The target is a carboxylesterase from Actinomycetota: MARVLCLHGLGGTGATMQPLADALSAIGHDVGAPSLPGHGSQPEDLIGIAWDDWLDSTHSFEPDVVVGQSMGAMLGLAMAAERRCRAAVAINPVATDPDAVEALEWRLSRGHEWLELGPSTVDEVAYARLPLAAVLAMHRGIATVVLTDVRVPVLIVTSANDEVVDPAGSAAVAAALGASVQRVTLHLGGHVATLDADRDTLIAAVIEFVADQV

The starting binder is a nanobody, numbered sequentially along its chain: QVQLVESGGGSVQAGGSLRLSCAASGNIFYTLVMGWFRQAPGKEREGVAALSLTKDTAYYADSVKGRFTVSLDNAKNTVYLQMNSLKPEDTALYYCAASSKRLDSGHLRPENYKYWGQGTQVTVSA

This is the structural model for those sequences.
């Protein structure tokens, strides 16, 4: 039995992780799937939230394994780098991208405030738009994660058809990690893999990985 | 994913002017460089002009320098190519392109651009 923390991506909620959390709970793990600060309410509640607020919110948990998607993947790796878990799963992780920071800073300086999201291809409870400041906060925080300090086993799960995060970023994250890395590629669904066509394949891979860490 | 749609092409007499537009949509917040390229029949695609958005710096091919101007309408997320003193040699299919990477050099090299429009035809009669 393991204590498992599931972390959603920017704009999502704990519900995004719920199918995975339910499957892990059904086989006897102690699973948390919280909504991160500023999430599960109004998009304006993300204004003024920084990476450290999201990362600090995880201190009320003492997981054996962190399973994160998108931004949540990088929060999980940050926890692993701080030795706050024994293993991590990174689903569609967001690689460090200094060019993204430069572009977002420029857009904000020019008066752009909101990223409008297109219609969802999955049934996700999520914000329809994000403050650009929150997107920038995410990228700035990701840049602080010292991946060479991750000394625990990591599973990286990558959606080959991810239209939000470049799948090539998973290879960059894998190459930077200080520990052994397992890779799984999903071929049918997109960015929100926990709710998409590969959900069952993803769940099976995560269950197997967690079982190996006990 | 960035979508780029060119417009403003057409036929004009030598010495005339045209203004091409490239409307950008989708995940445009990460775009750092916008470029204009052209391809005449039987020739390789070549760089015409580029704009580094964050450095507010424009780059031009020698063949168009002083005649063409690239600019941005930030409010409309639209890049323009003002083409003056047009010559028959400017006849080509013109493409808009975008890069999410900072370019220290090679702003007019097509291999540095990830996103491309479908192109708009410019025909300059003698």
């Amino acid at each position: 039995m393991a204590r498992v923390l599931c972390l959603h991506g920017l704009g999502g909620t704990g519900a995004t992780m719920q199918p995975l959390a339910d499957a892990l709970s059904a086989i006897g793990h102690d699973v948390g799937a919280p909504s991160l600060p500023g999430h599960g309410s109004q998009p304006e509640d993300l204004i003024g939230i920084a990476w450290d607020d999201w990362l600090d919110s995880t201190h009320s948990f003492e997981p054996d394994v962190v399973v994160g998607q998108s931004m949540g993947a990088m929060l999980g790796l940050a926890m692993a780098a701080e030795r706050r878990c024994r293993a991590a799963v990174a689903i569609n992780p967001v690689a460090t991208d200094p060019d993204a920071v430069e572009a977002l800073e420029w857009r904000l300086s020019r008066g752009h405030e909101w990223l409008e999201l297109g219609p969802s291809t999955v049934d996700e409870v999520a914000y329809a738009r994000l403050p650009l400041a929150a997107v920038l906060a995410m990228h700035r925080g990701i840049a602080t994660v010292v991946l060479t300090d991750v000394r625990v086993p990591v599973l990286i799960v990558t959606s080959a058809n991810d239209e939000v995060v470049d799948p090539a970023g998973s290879a960059a994250v894998a190459a930077a990690l200080g520990a052994s890395v397992q890779r799984v590629t999903l071929h049918l669904g997109g960015h929100v893999a926990t709710l998409d066509a590969d959900r069952d394949t993803l769940i099976a891979a995560v269950i197997e990985f967690v079982a190996d860490q006990v | 994913q960035v979508q780029l749609v060119e417009s403003g092409g057409g036929s004009v007499q030598a010495g005339g002017s045209l203004r091409l537009s490239c409307a950008a949509s989708g995940n445009i917040f990460y775009t750092l460089v916008m470029g204009w390229f052209r391809q005449a029949p039987g020739k390789e695609r070549e760089g015409v002009a580029a704009l580094s958005l964050t450095k507010d710096t424009a780059y031009y091919a020698d063949s168009v320098k002083g005649r063409f101007t690239v600019s941005l309408d930030n409010a409309k997320n639209t890049v323009y190519l003002q083409m003056n003193s047009l010559k028959p040699e400017d006849t080509a299919l013109y493409y808009c392109a975008a890069s999410s990477k900072r370019l220290d050099s090679g702003h007019l090299r097509p291999e540095n651009y990830k996103y491309w429009g479908q192109g708009t035809q410019v025909t300059v009669s003698a």

Every structure and every effect on binding here is a computational prediction, not a measurement.

Trial 1 makes the edit L32Y in the starting design, the initial template, and predicted binding is far weaker. In the template, L32 of the binder's CDR1 rests against D99, E102 and A103 on a target helix. With tyrosine, the binder cannot be placed reliably, so there are no new contacts to compare. The ring may be too bulky for a spot so close to the helix.

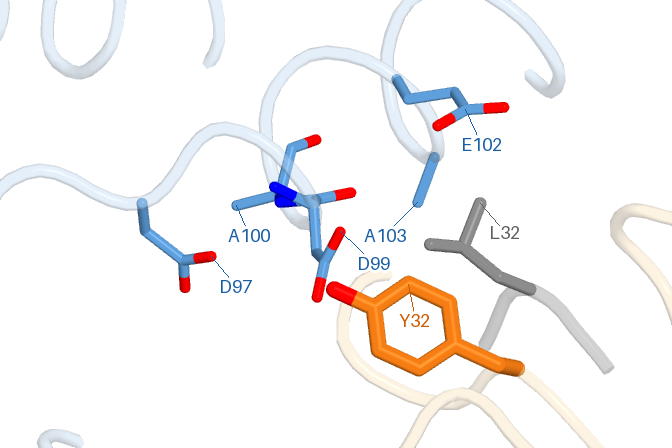
L32Y beside target D97, D99, A100, E102 and A103, with the old side chain in gray, the new one in orange and target residues in blue. Here and below, any dashes link polar atoms that lie close in one sampled model; some don't hold up in repeat predictions, and the text doesn't count them.

In trial 2, T31H is predicted to make the binder far worse at binding the target. T31 in CDR1 hydrogen bonds to target R107 through its backbone. Histidine could make that bond in principle, yet no dependable complex emerges. Its polar ring may fit poorly beside the arginine.

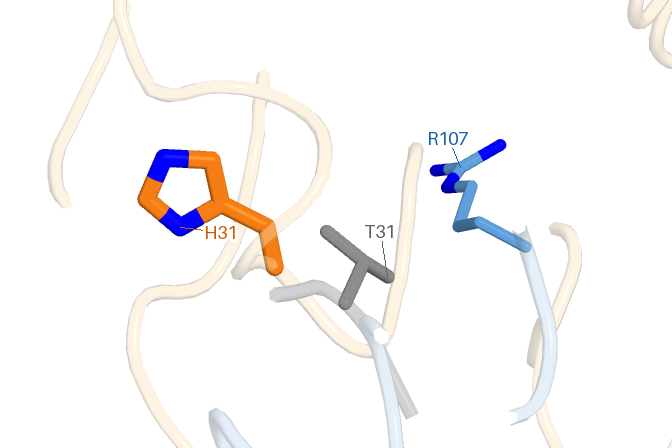
T31H shown with target R107.

Introduced in trial 3, I28V is a neutral edit for modelled binding, and the template stays. This CDR1 residue also bonds to target R107 through its backbone, and valine does the same. Isoleucine's extra carbon appears to add little.

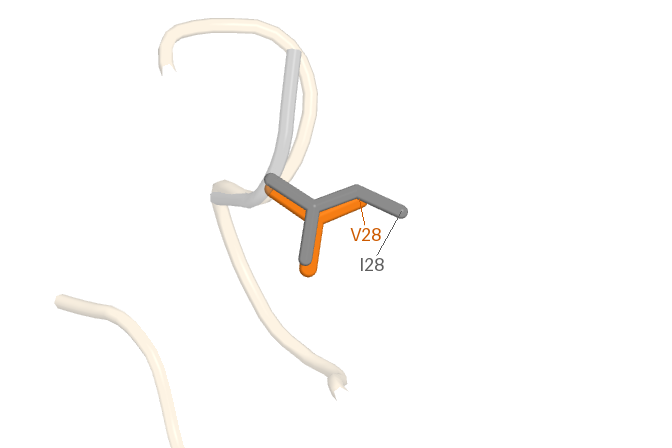
I28V, with no target residue near enough to draw.

Carrying Y30L in trial 4, the predicted complex appears far less stable than the template's. Y30 in CDR1 lies against target A100, L104 and H139 and hydrogen bonds to the histidine. Leucine retains only the A100 contact, and binder R102 also loses its backbone hydrogen bond to target D99. A shorter side chain with no polar tip seems to give up these interactions without supplying replacements.

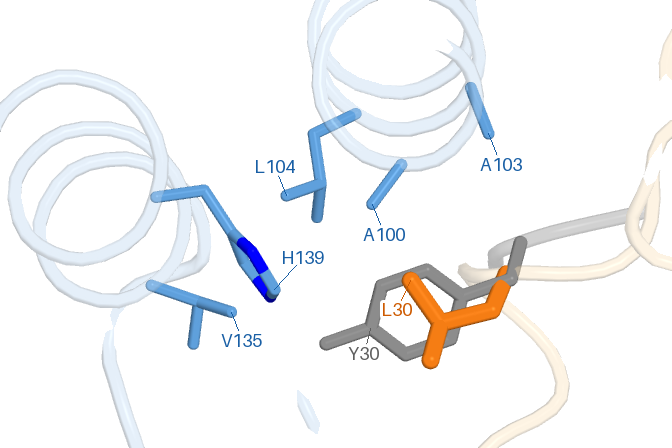
Y30L among target A100, A103, L104, V135 and H139.

Trial 5 assesses L32F, whose computed binding is far weaker than the template's. Leucine's contacts with target D99, E102 and A103 give way to an uncertain binding position. Since phenylalanine fares as tyrosine does, the ring is a likelier problem than the hydroxyl.

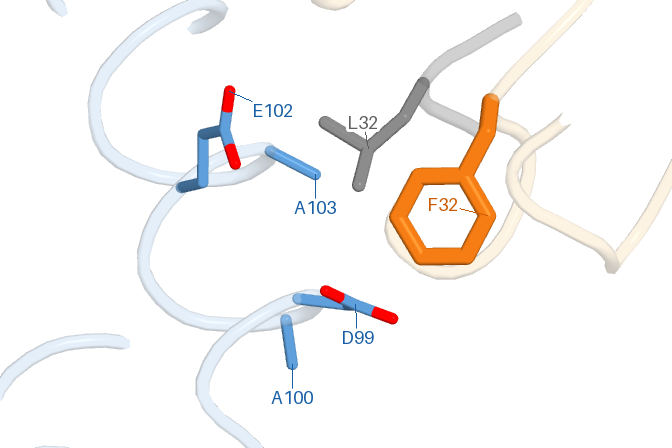
L32F next to target D99, A100, E102 and A103.

In trial 6, A58P leaves the binder expected to bind about as well as before, and it is not kept. Neither alanine nor proline at this CDR2 position touches the target consistently, which may explain the indifference.

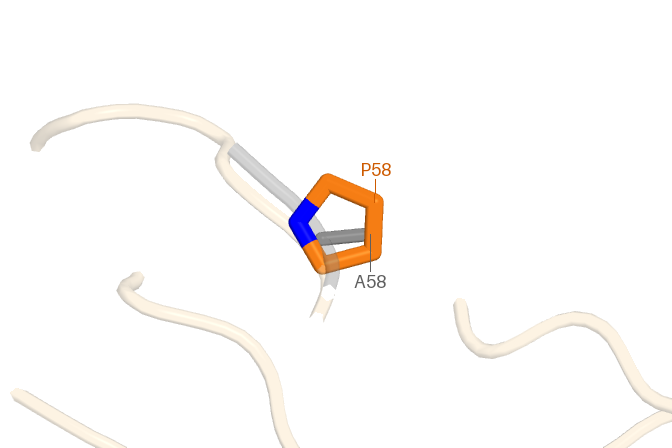
A58P, with no target residue within drawing distance.

L53D, in trial 7, is a large setback for predicted binding. L53 in CDR2 leans on W106 of the target helix, whereas the aspartate variant finds no convincing placement. A short, charged side chain is probably a poor partner for the indole face, where it would shed water with little in return.

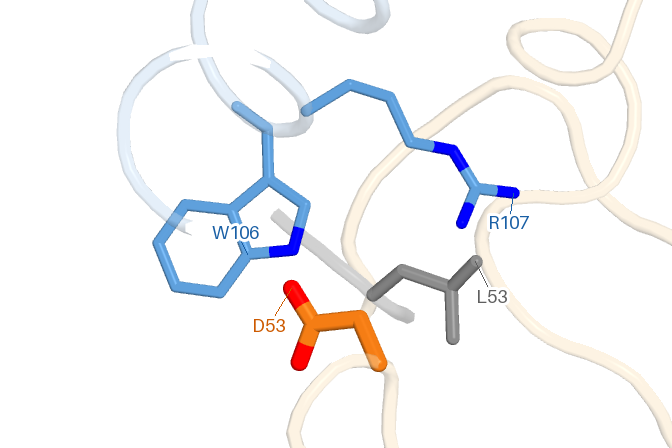
L53D alongside target W106 and R107.

With L32P in trial 8, the modelled complex appears far less stable. Leucine's fit against target D99, E102 and A103 is not replaced by any trustworthy arrangement. Proline has less reach and restricts the backbone, and either property could unsettle CDR1.

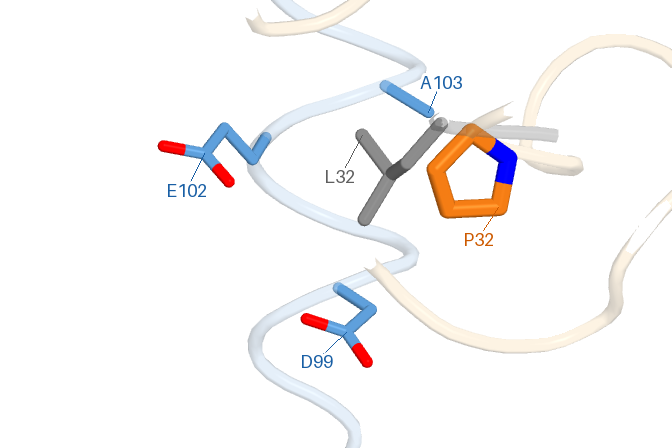
L32P facing target D99, E102 and A103.

Trial 9 tests L32E, and its predicted binding falls far below the template's. The variant's position on the target is unresolved. Two of leucine's partners, target D99 and E102, are acidic, so repulsion of the added carboxylate is a plausible cause.

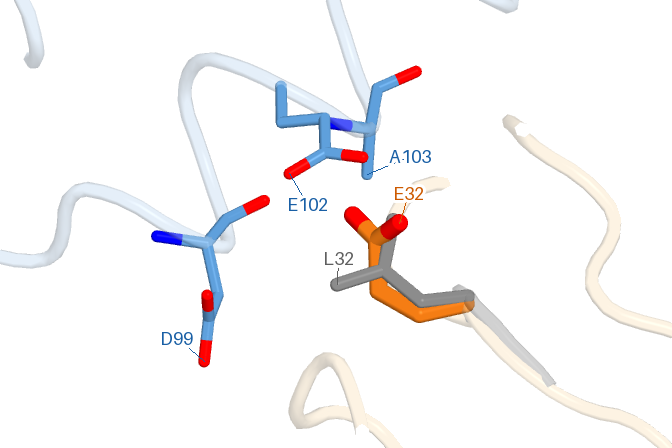
L32E laid onto the template's pose, with target D99, E102 and A103.

In trial 10, T31P makes computed binding far worse. The template has a backbone hydrogen bond from this position to target R107, while the variant yields no reliable complex. Proline removes the backbone NH and limits the loop's shapes, which may pull CDR1 out of register with the arginine.

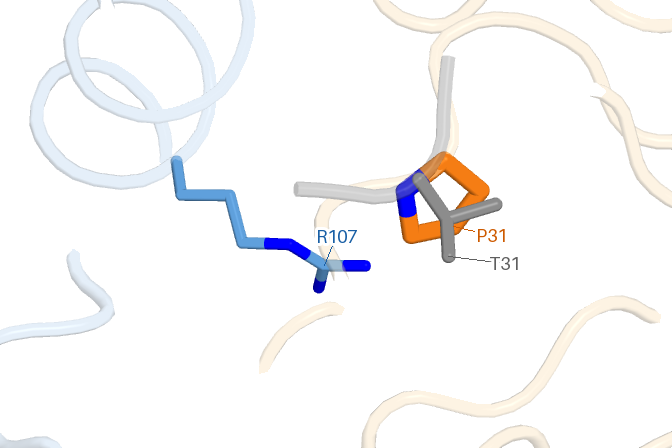
T31P near target R107.

Introduced in trial 11, I28W is an improvement for predicted binding, and the variant becomes the template. Tryptophan keeps the backbone bond to target R107 and adds packing against R107 and H112. A broad aromatic face suits both guanidinium and imidazole groups, which probably accounts for some of the gain. Nearby, binder F29 now reaches target L104, binder T31 adds a hydrogen bond to target R107, and binder N74 bonds to the backbone of target R110.

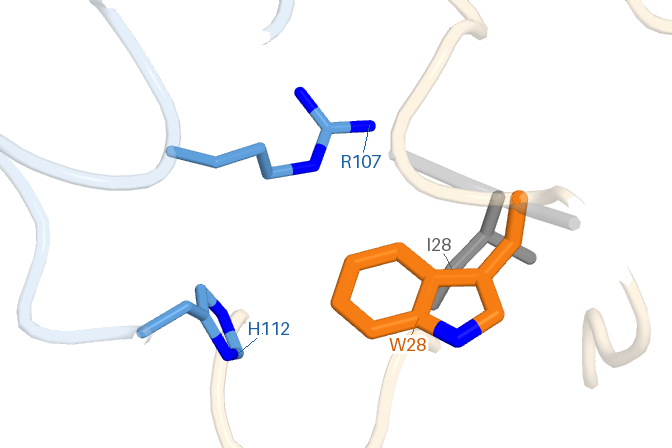
I28W with target R107 and H112.

Carrying W28T in trial 12, the computed complex appears less stable, so tryptophan stays. Threonine preserves the backbone bond to target R107 but loses the packing against R107 and H112. The newly acquired hydrogen bonds from binder T31 and N74 disappear too, although binder R102 gains contact with target D99. This supports the idea that the large ring supplies the advantage.

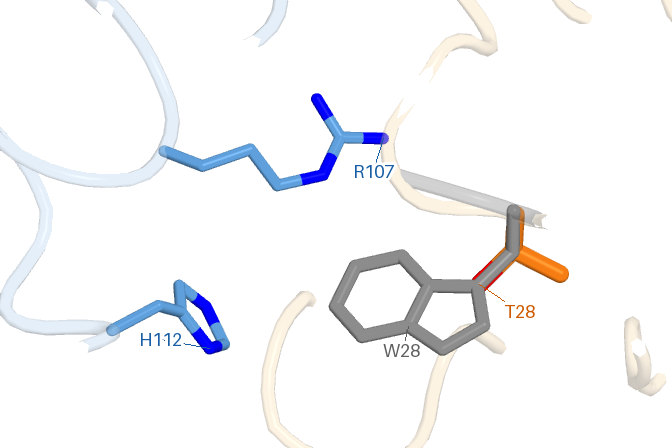
W28T beside target R107 and H112.

Trial 13 assesses L53F, whose predicted binding is stronger than the template's, and the edit is carried forward with I28W. Leucine touches only target W106, while phenylalanine spans W106 and R107. The ring seems to preserve the nonpolar contact that aspartate could not offer and to extend it along the helix.

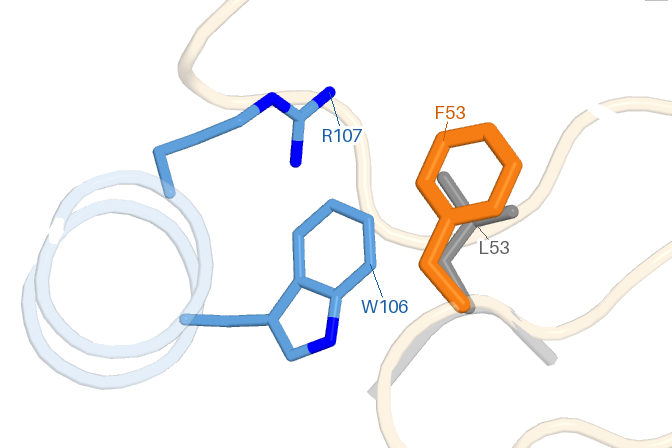
L53F next to target W106 and R107.

In trial 14, R102K makes no clear difference to modelled binding, and the template keeps arginine. R102 in the binder's CDR3 forms a salt bridge with target E102. Lysine retains the bridge, packs against that glutamate and makes a backbone hydrogen bond to target D99. The added contacts bring no evident benefit, suggesting that the shared positive charge is what counts.

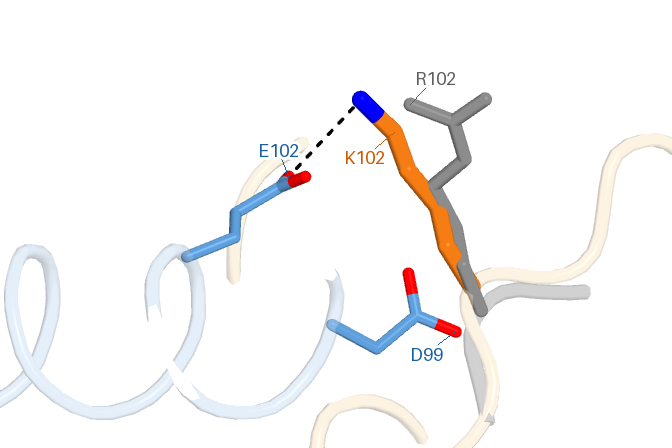
Binder edit R102K with target D99 and E102.

Y30Q, in trial 15, is neutral for predicted binding and is not adopted. Glutamine trades tyrosine's contacts with target A100, L104 and H139 for a hydrogen bond to target D97. Binder Q1 and Q3 gain hydrogen bonds to the backbones of target V164 and E163, respectively. Binder W28 picks up target L115 but loses its backbone bond to R107, and binder L32 loses contact with target D99 and E102. The gains may offset the losses, a compensation absent with Y30L, although that edit is made on an earlier template.

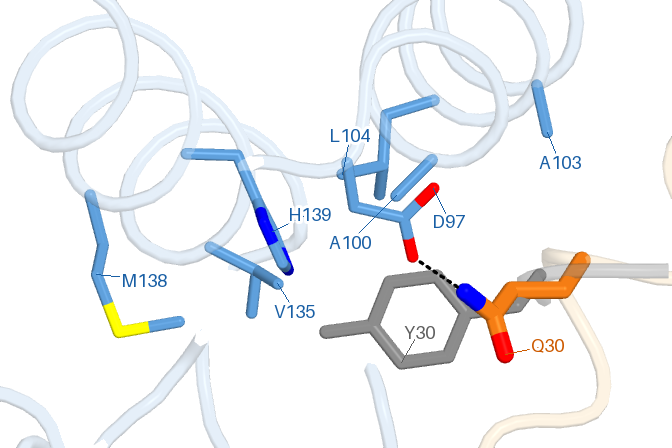
Y30Q among target D97, A100, A103, L104, V135, M138 and H139.

With T31L in trial 16, the predicted complex appears more stable than the template's, and the edit is kept. Leucine holds the backbone bond to target R107 but gives up threonine's additional hydrogen bond to it. No new contact appears, so the contacts do not explain the gain.

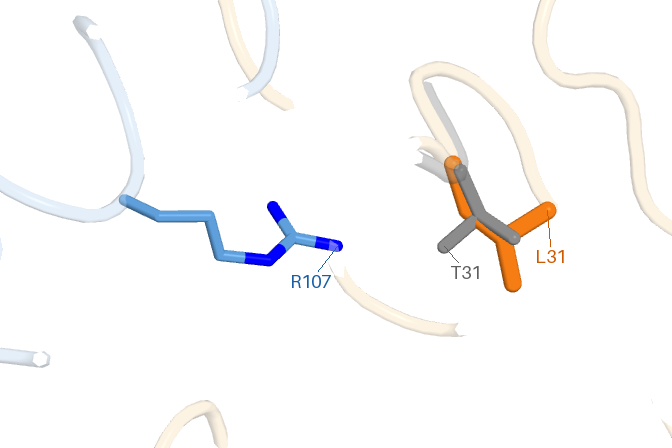
T31L alongside target R107.

The best design overall combines I28W, T31L and L53F. Its interface is modelled with confidence, and it is predicted to bind far better than the start.

Its sequence is: QVQLVESGGGSVQAGGSLRLSCAASGNWFYLLVMGWFRQAPGKEREGVAALSFTKDTAYYADSVKGRFTVSLDNAKNTVYLQMNSLKPEDTALYYCAASSKRLDSGHLRPENYKYWGQGTQVTVSA

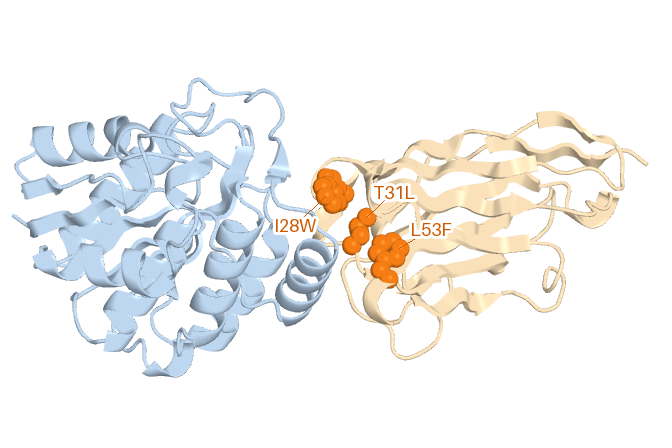
The whole final complex, with the target in pale blue, the binder in pale orange and the side chains changed by I28W, T31L and L53F as orange spheres.

The predictions favor a binder that covers the target's helical stretch from D99 to R107, chiefly with CDR1 and CDR2. Aromatic side chains do well around target R107: tryptophan at binder position 28, which also reaches target H112, and phenylalanine at 53, which also lies on target W106. Binder positions 28 and 31 both hold R107 through their backbones, and leucine is the best residue tried at 31. At binder position 32, leucine is favored over every alternative tested. Position 30 appears to want a side chain with reach and a hydrogen-bonding tip, either tyrosine or, with rearranged contacts, glutamine. Arginine and lysine serve about equally at binder position 102, opposite the target's acidic D99 and E102.

Other binder contacts are untested by edits. F29 sits against a group of target leucines, T54, L72 and N74 gather around target W106, Q1 and N27 meet the target loop at V164, and K114 pairs with target D166.

The predictions argue against tyrosine, phenylalanine, proline or glutamate at binder position 32, histidine or proline at 31, leucine at 30, aspartate at 53, and exchanging the tryptophan at 28 for a small side chain.